Q: A helical minibinder for human Mucin-6 (MUC6) has to cover a site where nonpolar side chains on strands lie among charged and polar groups, many of them on loops. How does it shield the former from water while satisfying the latter?

The target sequence is: GHCSLEGGSFVTTFDARPYRFHGTCTYILLQSPQLPEDGALMAVYDKSGVSHSETSLVAVVYLSRQDKIVISQDEVVTNNGEAKWLPYKTRNITVFRQTSTHLQMATSFGLELVVQLRPIFQAYVTVGPQFRGQTRGLCGNFNGDTTDDFTTSMGIAEGTASLFVDSWRAGNCPAALERETDPCS

The starting binder is: SELRVIAKVLYWTAAVQLYEAERAFEAGNFEEAFEDAENAGKAIERAIKLAEKAIKEGDTDPQTEELLKKAEKLAKQVERFIAKVAEEL

This is the structural model for those sequences.
Amino acid sequence: GHCSLEGGSFVTTFDARPYRFHGTCTYILLQSPQLPEDGALMAVYDKSGVSHSETSLVAVVYLSRQDKIVISQDEVVTNNGEAKWLPYKTRNITVFRQTSTHLQMATSFGLELVVQLRPIFQAYVTVGPQFRGQTRGLCGNFNGDTTDDFTTSMGIAEGTASLFVDSWRAGNCPAALERETDPCS
Amino acid sequence: SELRVIAKVLYWTAAVQLYEAERAFEAGNFEEAFEDAENAGKAIERAIKLAEKAIKEGDTDPQTEELLKKAEKLAKQVERFIAKVAEEL
Repeated sequence: GHCSLEGGSFVTTFDARPYRFHGTCTYILLQSPQLPEDGALMAVYDKSGVSHSETSLVAVVYLSRQDKIVISQDEVVTNNGEAKWLPYKTRNITVFRQTSTHLQMATSFGLELVVQLRPIFQAYVTVGPQFRGQTRGLCGNFNGDTTDDFTTSMGIAEGTASLFVDSWRAGNCPAALERETDPCS
Repeated sequence: SELRVIAKVLYWTAAVQLYEAERAFEAGNFEEAFEDAENAGKAIERAIKLAEKAIKEGDTDPQTEELLKKAEKLAKQVERFIAKVAEEL
């Protein structure tokens, strides 16, 4: 299964459903029982132009009970907030420079992430067949049916990308307009 | 600065971990809630340190100071939640 995060906040799900959204938050890209230790892949988006409607990917995060790996657009790789030199290896994860413009995170549990650093920061997620029907998040549910790929964090299939994407915001990050004006956040 | 970017990602990671801890607490999984909340605390502590370091090293972008303020508020939320979970253990 393949999921892509490309310029201008374009996403293509594991079921090949394309959509675009605008947001400045961290979003849950992929959760699955196939990821060990409650693992999740997350994508961070920020403003990329003069308009609030222009957002782009700025980092990808792999989060589990053991690892908090961040790959940023500035080519900085951290685990648990500490910068790491590549190649970087844990028991189940290896992060290495694939080419002069691409980094790869390879895992023993069927998740592969390729990050294009230049000319535009983009990400490509590959999961093995054991993930079929067992994913949730911005990359969809990987069930071969595009009509329910916009399933929210509450399990409701939506017809619009915006409601779907907003449901996958991580933590207390509200809708972009509301959050940017909230003095308590 | 790159420190600001990493700090922002750690802030959002901590927020997600607190959210997951709160859901575990609501489900009665208090040990899981405690572990998730402690992980949130570690992440937010690091976010604060990196934001402070960025300011110290000359990052004058107002977003960095705003991030530091938000991270300090989240750290207090995490601390209060850890105390709440501990009462159930």

A: We can judge by comparing each variant with the template, meaning the best design so far. Every structure and every effect on binding here is computed, with no measurement behind it. At the start, the binder's first helix makes most of the contacts, using residues such as Val9, Trp12 and Val16, while Arg46 on its second helix forms a salt bridge with target Glu82.

Q: True or false: the V9E variant is predicted to bind less tightly than the starting template.

A: True, it is predicted to bind less tightly. Binder Val9 rests against Val70 on a target strand, and with glutamate there the binder has no reliable placement. The likely reason is that a carboxylate pays heavily for leaving water when its neighbour is a hydrocarbon. The template keeps valine.

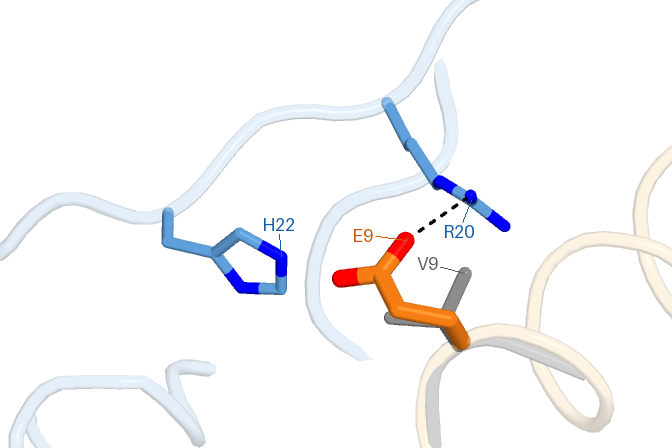
V9E is shown with the old binder laid onto the new pose, the old side chain in gray, the new one in orange, and target Arg20 and His22 in blue. Each close-up shows one of several predicted models, with close polar atoms joined by dashes; only those that persist from model to model count as bonds in the text.

Q: Is it correct to say that the A15H variant outperforms the template?

A: Incorrect; it is predicted to underperform. Ala15, on the binder's first helix, only grazes target loop residues Gly171 and Asn172. The histidine variant yields no trustworthy pose, so its contacts are unknown, but a ring may need more room than this spot offers. Alanine stays.

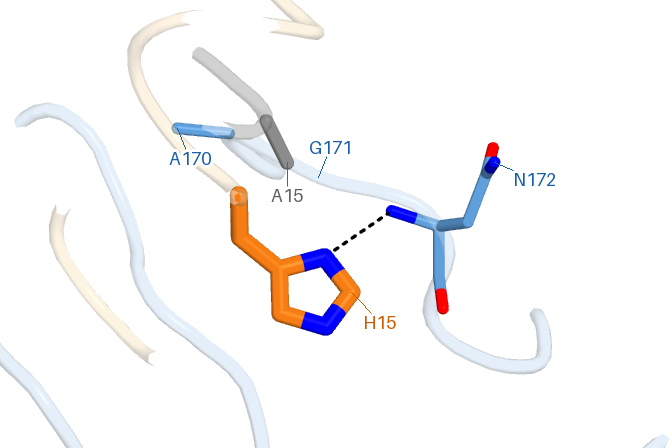
A15H is shown with target Ala170, Gly171 and Asn172.

Q: What's the likely effect of Y19W+Q77E?

A: A predicted gain in binding. Tyr19 on the binder's first helix lies against target Gly171, whereas Trp19 reaches target Ile28, Met42 and Ala170. The pose shifts, and binder Glu20 gains a salt bridge with target Lys68. On the third helix, binder position 77 just brushes target Asn172 as either glutamine or glutamate. The larger ring covering a nonpolar patch is a plausible explanation, but the mutations arrive together, so neither can take the credit alone. Both enter the template.

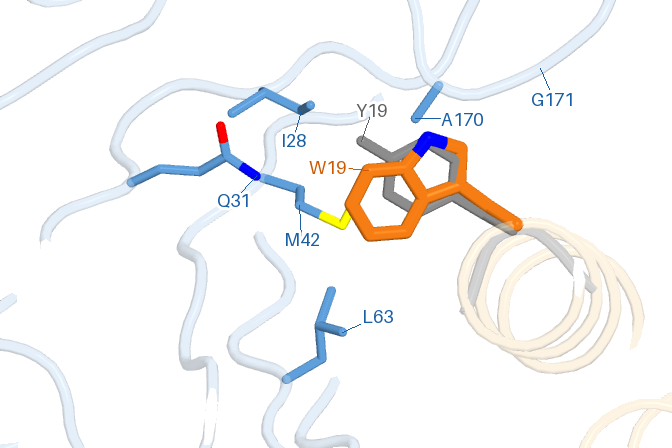
Y19W is shown with the old binder laid onto the new pose, alongside target Ile28, Gln31, Met42, Leu63, Ala170 and Gly171.

Q: Should W12L be avoided?

A: In this template, yes; predicted binding drops. Binder Trp12 spreads across Val44, Val58 and Ala59 on the target's strands, and with leucine no dependable pose emerges. Leucine is also hydrophobic, but presumably covers less of that surface. Tryptophan is retained.

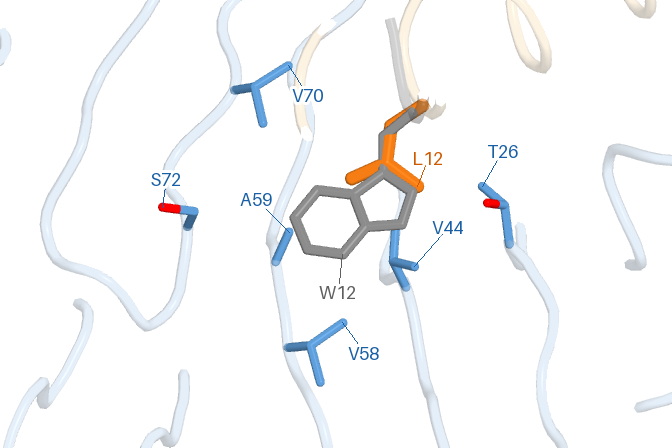
W12L is shown with target Thr26, Val44, Val58, Ala59, Val70 and Ser72.

Q: Does the W12F variant bind more tightly or more loosely than the template?

A: Far more loosely, by prediction, and again the binder's placement is uncertain. An aromatic ring alone appears insufficient to replace tryptophan against target Val44, Val58 and Ala59. The contacts do not explain why phenylalanine costs more than leucine. The template is unchanged.

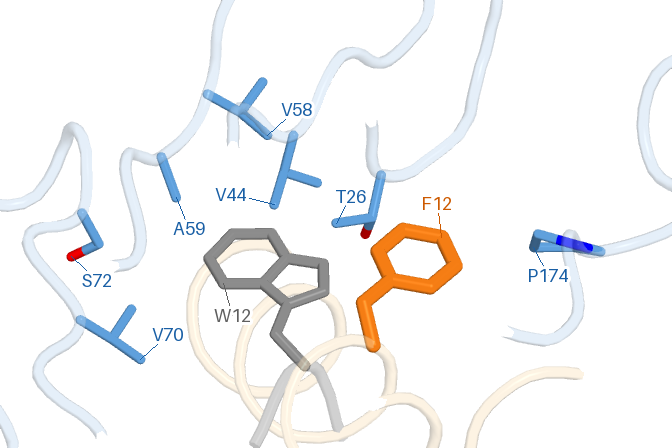
W12F is shown with target Thr26, Val44, Val58, Ala59, Val70, Ser72 and Pro174.

Q: True or false: the V5T variant is expected to bind less tightly than the template.

A: False; predicted binding is roughly equal. Val5, early in the binder's first helix, sits against target loop residue Asp74. Threonine, similar in size and branching, keeps that contact, adds a hydrogen bond to it and touches target Val76. Binder Glu32 also meets target Arg65, which forms a salt bridge with binder Asp36. These polar additions may only repay the cost of displacing water. The mutation is not carried forward.

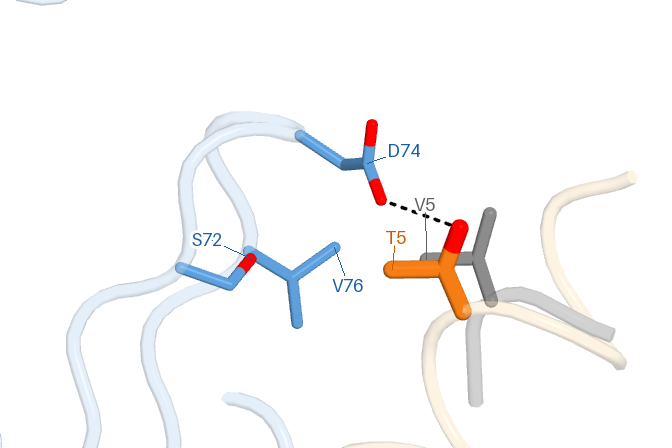
V5T is shown with target Ser72, Asp74 and Val76.

Q: Is it correct to say that the V5A variant outperforms the template?

A: Correct; it is predicted to do so by a wide margin. Binder Ala5 still touches target Asp74, as valine does. Binder Val9 gains contact with target Val76, while binder Gln17 loses contact with target Lys68. One reading is that removing a branched side chain lets the helix settle better against the strands, and alanine also favors helix formation more than valine or threonine does. This variant becomes the template.

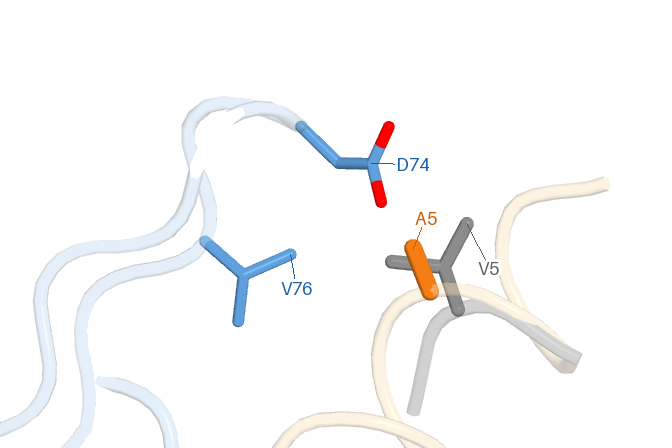
V5A is shown with target Asp74 and Val76.

Q: What's the likely effect of V16R?

A: A large loss in predicted binding. Val16, on the binder's first helix, nestles against target Met42, and the arginine variant has no convincing bound arrangement. A long, charged side chain probably suits neither the space nor the nonpolar surface there. Valine remains.

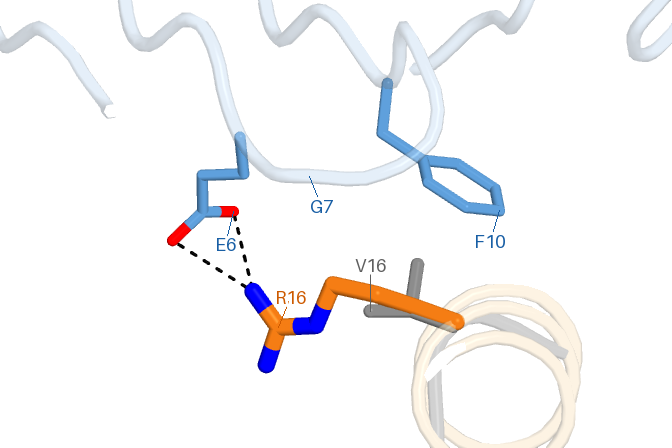
V16R is shown with the old binder laid onto the new pose, alongside target Glu6, Gly7 and Phe10.

Q: Should E20W be avoided?

A: Yes, computed binding drops sharply. Glu20, on the binder's first helix, lies against target Leu63 and Lys68 and pairs with the lysine's charge. Tryptophan touches target Asp38, Leu63 and Ser64 but gives up the salt bridge. Elsewhere, binder Ile6 meets target Val76, and binder Gln17 contacts target Lys68 and hydrogen-bonds to target Asn80. Those additions do not compensate, which suggests that the charge pair matters more here than extra bulk. Glutamate stays.

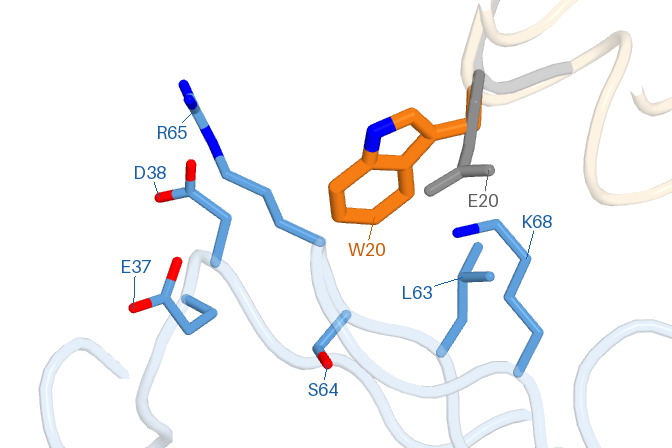
E20W is shown with target Glu37, Asp38, Leu63, Ser64, Arg65 and Lys68.

Q: Does the A43F variant bind more tightly or more loosely than the template?

A: Neither; it is predicted to bind about as well. Ala43, on the binder's second helix, has no consistent contact with the target, while phenylalanine reaches target loop residue Asn80. Binder Thr13 and Gln17 also gain contact with target Lys68, and binder Glu77 hydrogen-bonds to target Asn172. A nonpolar ring may simply have little to gain beside a polar loop. The template stays as it is.

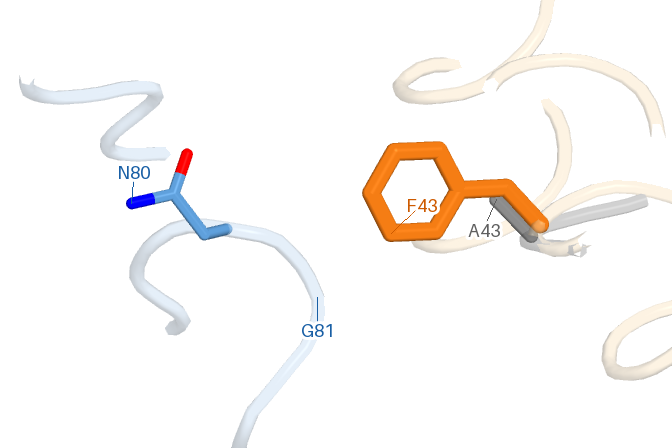
A43F is shown with target Asn80 and Gly81.

Q: True or false: the A43H variant is predicted to bind less tightly than the template.

A: False; it is predicted to bind more tightly. Where alanine has no regular partner, binder His43 forms a hydrogen bond to the backbone of target Asn80. Since phenylalanine reaches the same residue without benefit, the gain probably comes from histidine's polar ring nitrogen more than from its size. A43H joins the template.

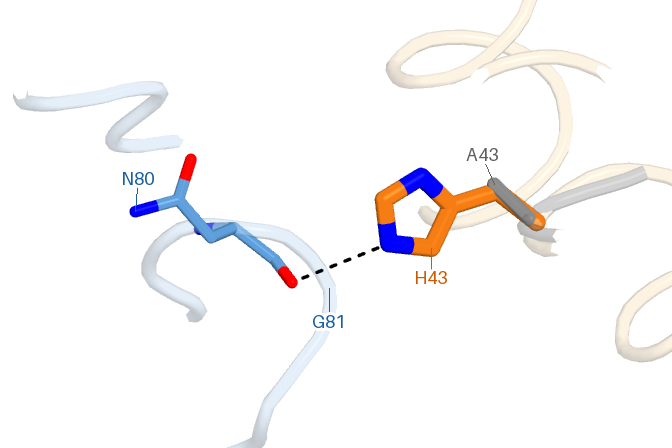
A43H is shown with target Asn80 and Gly81.

Q: Is it correct to say that the E77Y variant outperforms the template?

A: Incorrect; modelled performance is on par. Binder Glu77 hydrogen-bonds to target Asn172, whereas tyrosine only skims target Glu180. Binder Tyr11 picks up a hydrogen bond to Asn172, and binder Val16 and Trp19 gain contacts with target Lys68 and Gly171, respectively. The salt bridge from binder Arg46 to target Glu82 is lost. The changes seem to cancel, and glutamate is kept.

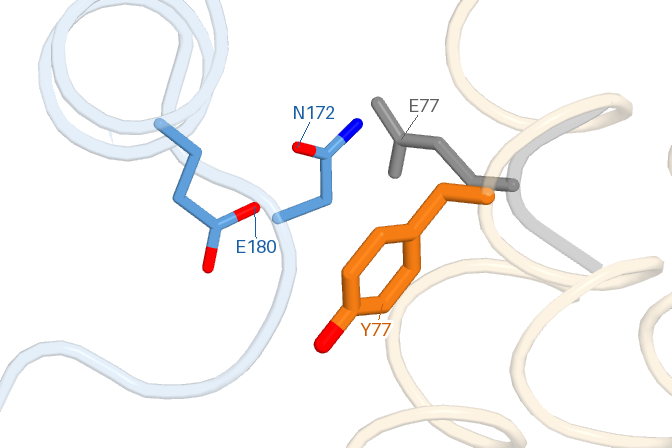
E77Y is shown with target Asn172 and Glu180.

Q: What's the likely effect of A5H?

A: A loss in binding is expected. Binder His5 touches target Asp74, as alanine does, and adds a hydrogen bond to it. Binder Gln17 gains contact with target Lys68, but binder Arg46 loses its salt bridge with target Glu82. Taken with valine and threonine, this suggests that a small side chain at position 5 is worth more than a hydrogen bond. Alanine stays.

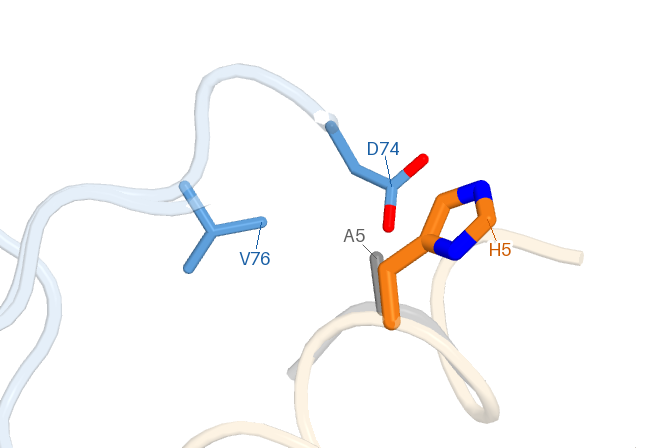
A5H is shown with target Asp74 and Val76.

Q: Should W12L be avoided in the current template?

A: Not necessarily; here it is predicted to be neutral. Binder Leu12 keeps contact with target Val44 but lacks tryptophan's reach to Val58 and Ala59. Binder Lys70 now touches target Pro174 and forms a salt bridge with target Glu178, although binder Glu66 brings a like charge near that glutamate. Binder Lys8 loses its salt bridge with target Asp74, binder Val16 leaves target Met42, and binder Arg46 loses its hydrogen bond to the backbone of target Gly81.

The same mutation is unfavorable without V5A and A43H, so a better-anchored binder may tolerate less coverage at this position. With no gain on offer, the template keeps tryptophan.

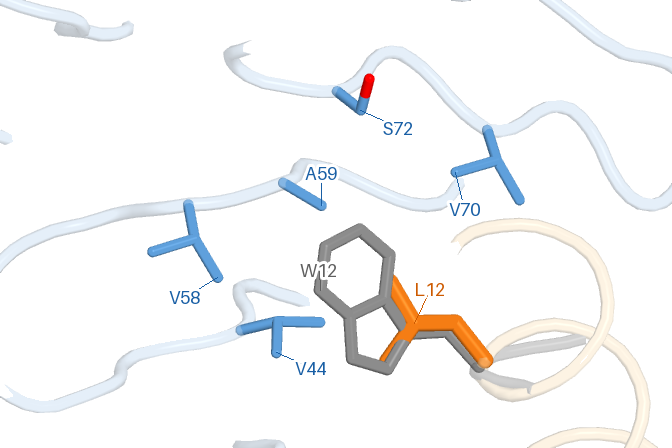
W12L is shown with target Val44, Val58, Ala59, Val70 and Ser72.

Q: Which design ranks highest overall?

A: The one carrying V5A+Y19W+A43H+Q77E. It is predicted to bind far better than the start, and its interface is modelled with confidence.

Its sequence is: SELRAIAKVLYWTAAVQLWEAERAFEAGNFEEAFEDAENAGKHIERAIKLAEKAIKEGDTDPQTEELLKKAEKLAKEVERFIAKVAEEL

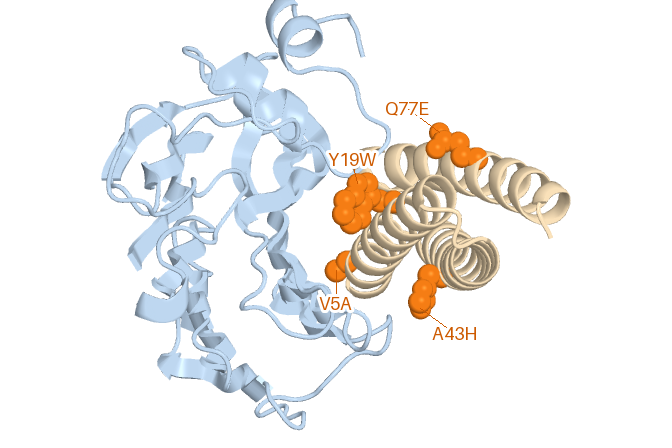
The whole final complex is shown with the target in pale blue, the binder in pale orange and the side chains that differ from the start as orange spheres.

Q: What does this target want from a binder?

A: The predictions favor a nonpolar face on the binder's first helix, laid across the target's strands. Binder Val9 meets target Val70, Val76 and Thr78, and binder Trp12 covers target Val44, Val58 and Ala59. Binder Val16 sits against target Met42 and Leu63, and binder Trp19 against target Ile28, Met42 and Ala170. At binder position 5, the small alanine fares best of the residues tried.

Around that face, they favor matched polar partners: salt bridges from binder Lys8, Glu20 and Arg46 to target Asp74, Lys68 and Glu82, respectively, and a hydrogen bond from binder His43 to the backbone of target Asn80. Binder Glu77 bonds to target Asn172, though tyrosine there does about as well.

They disfavor charged replacements at binder positions 9 and 16, histidine in place of alanine at 5 or 15, and trading Glu20 for tryptophan. At position 12, tryptophan is the safest choice, since phenylalanine fares badly and tolerance of leucine depends on the rest of the binder.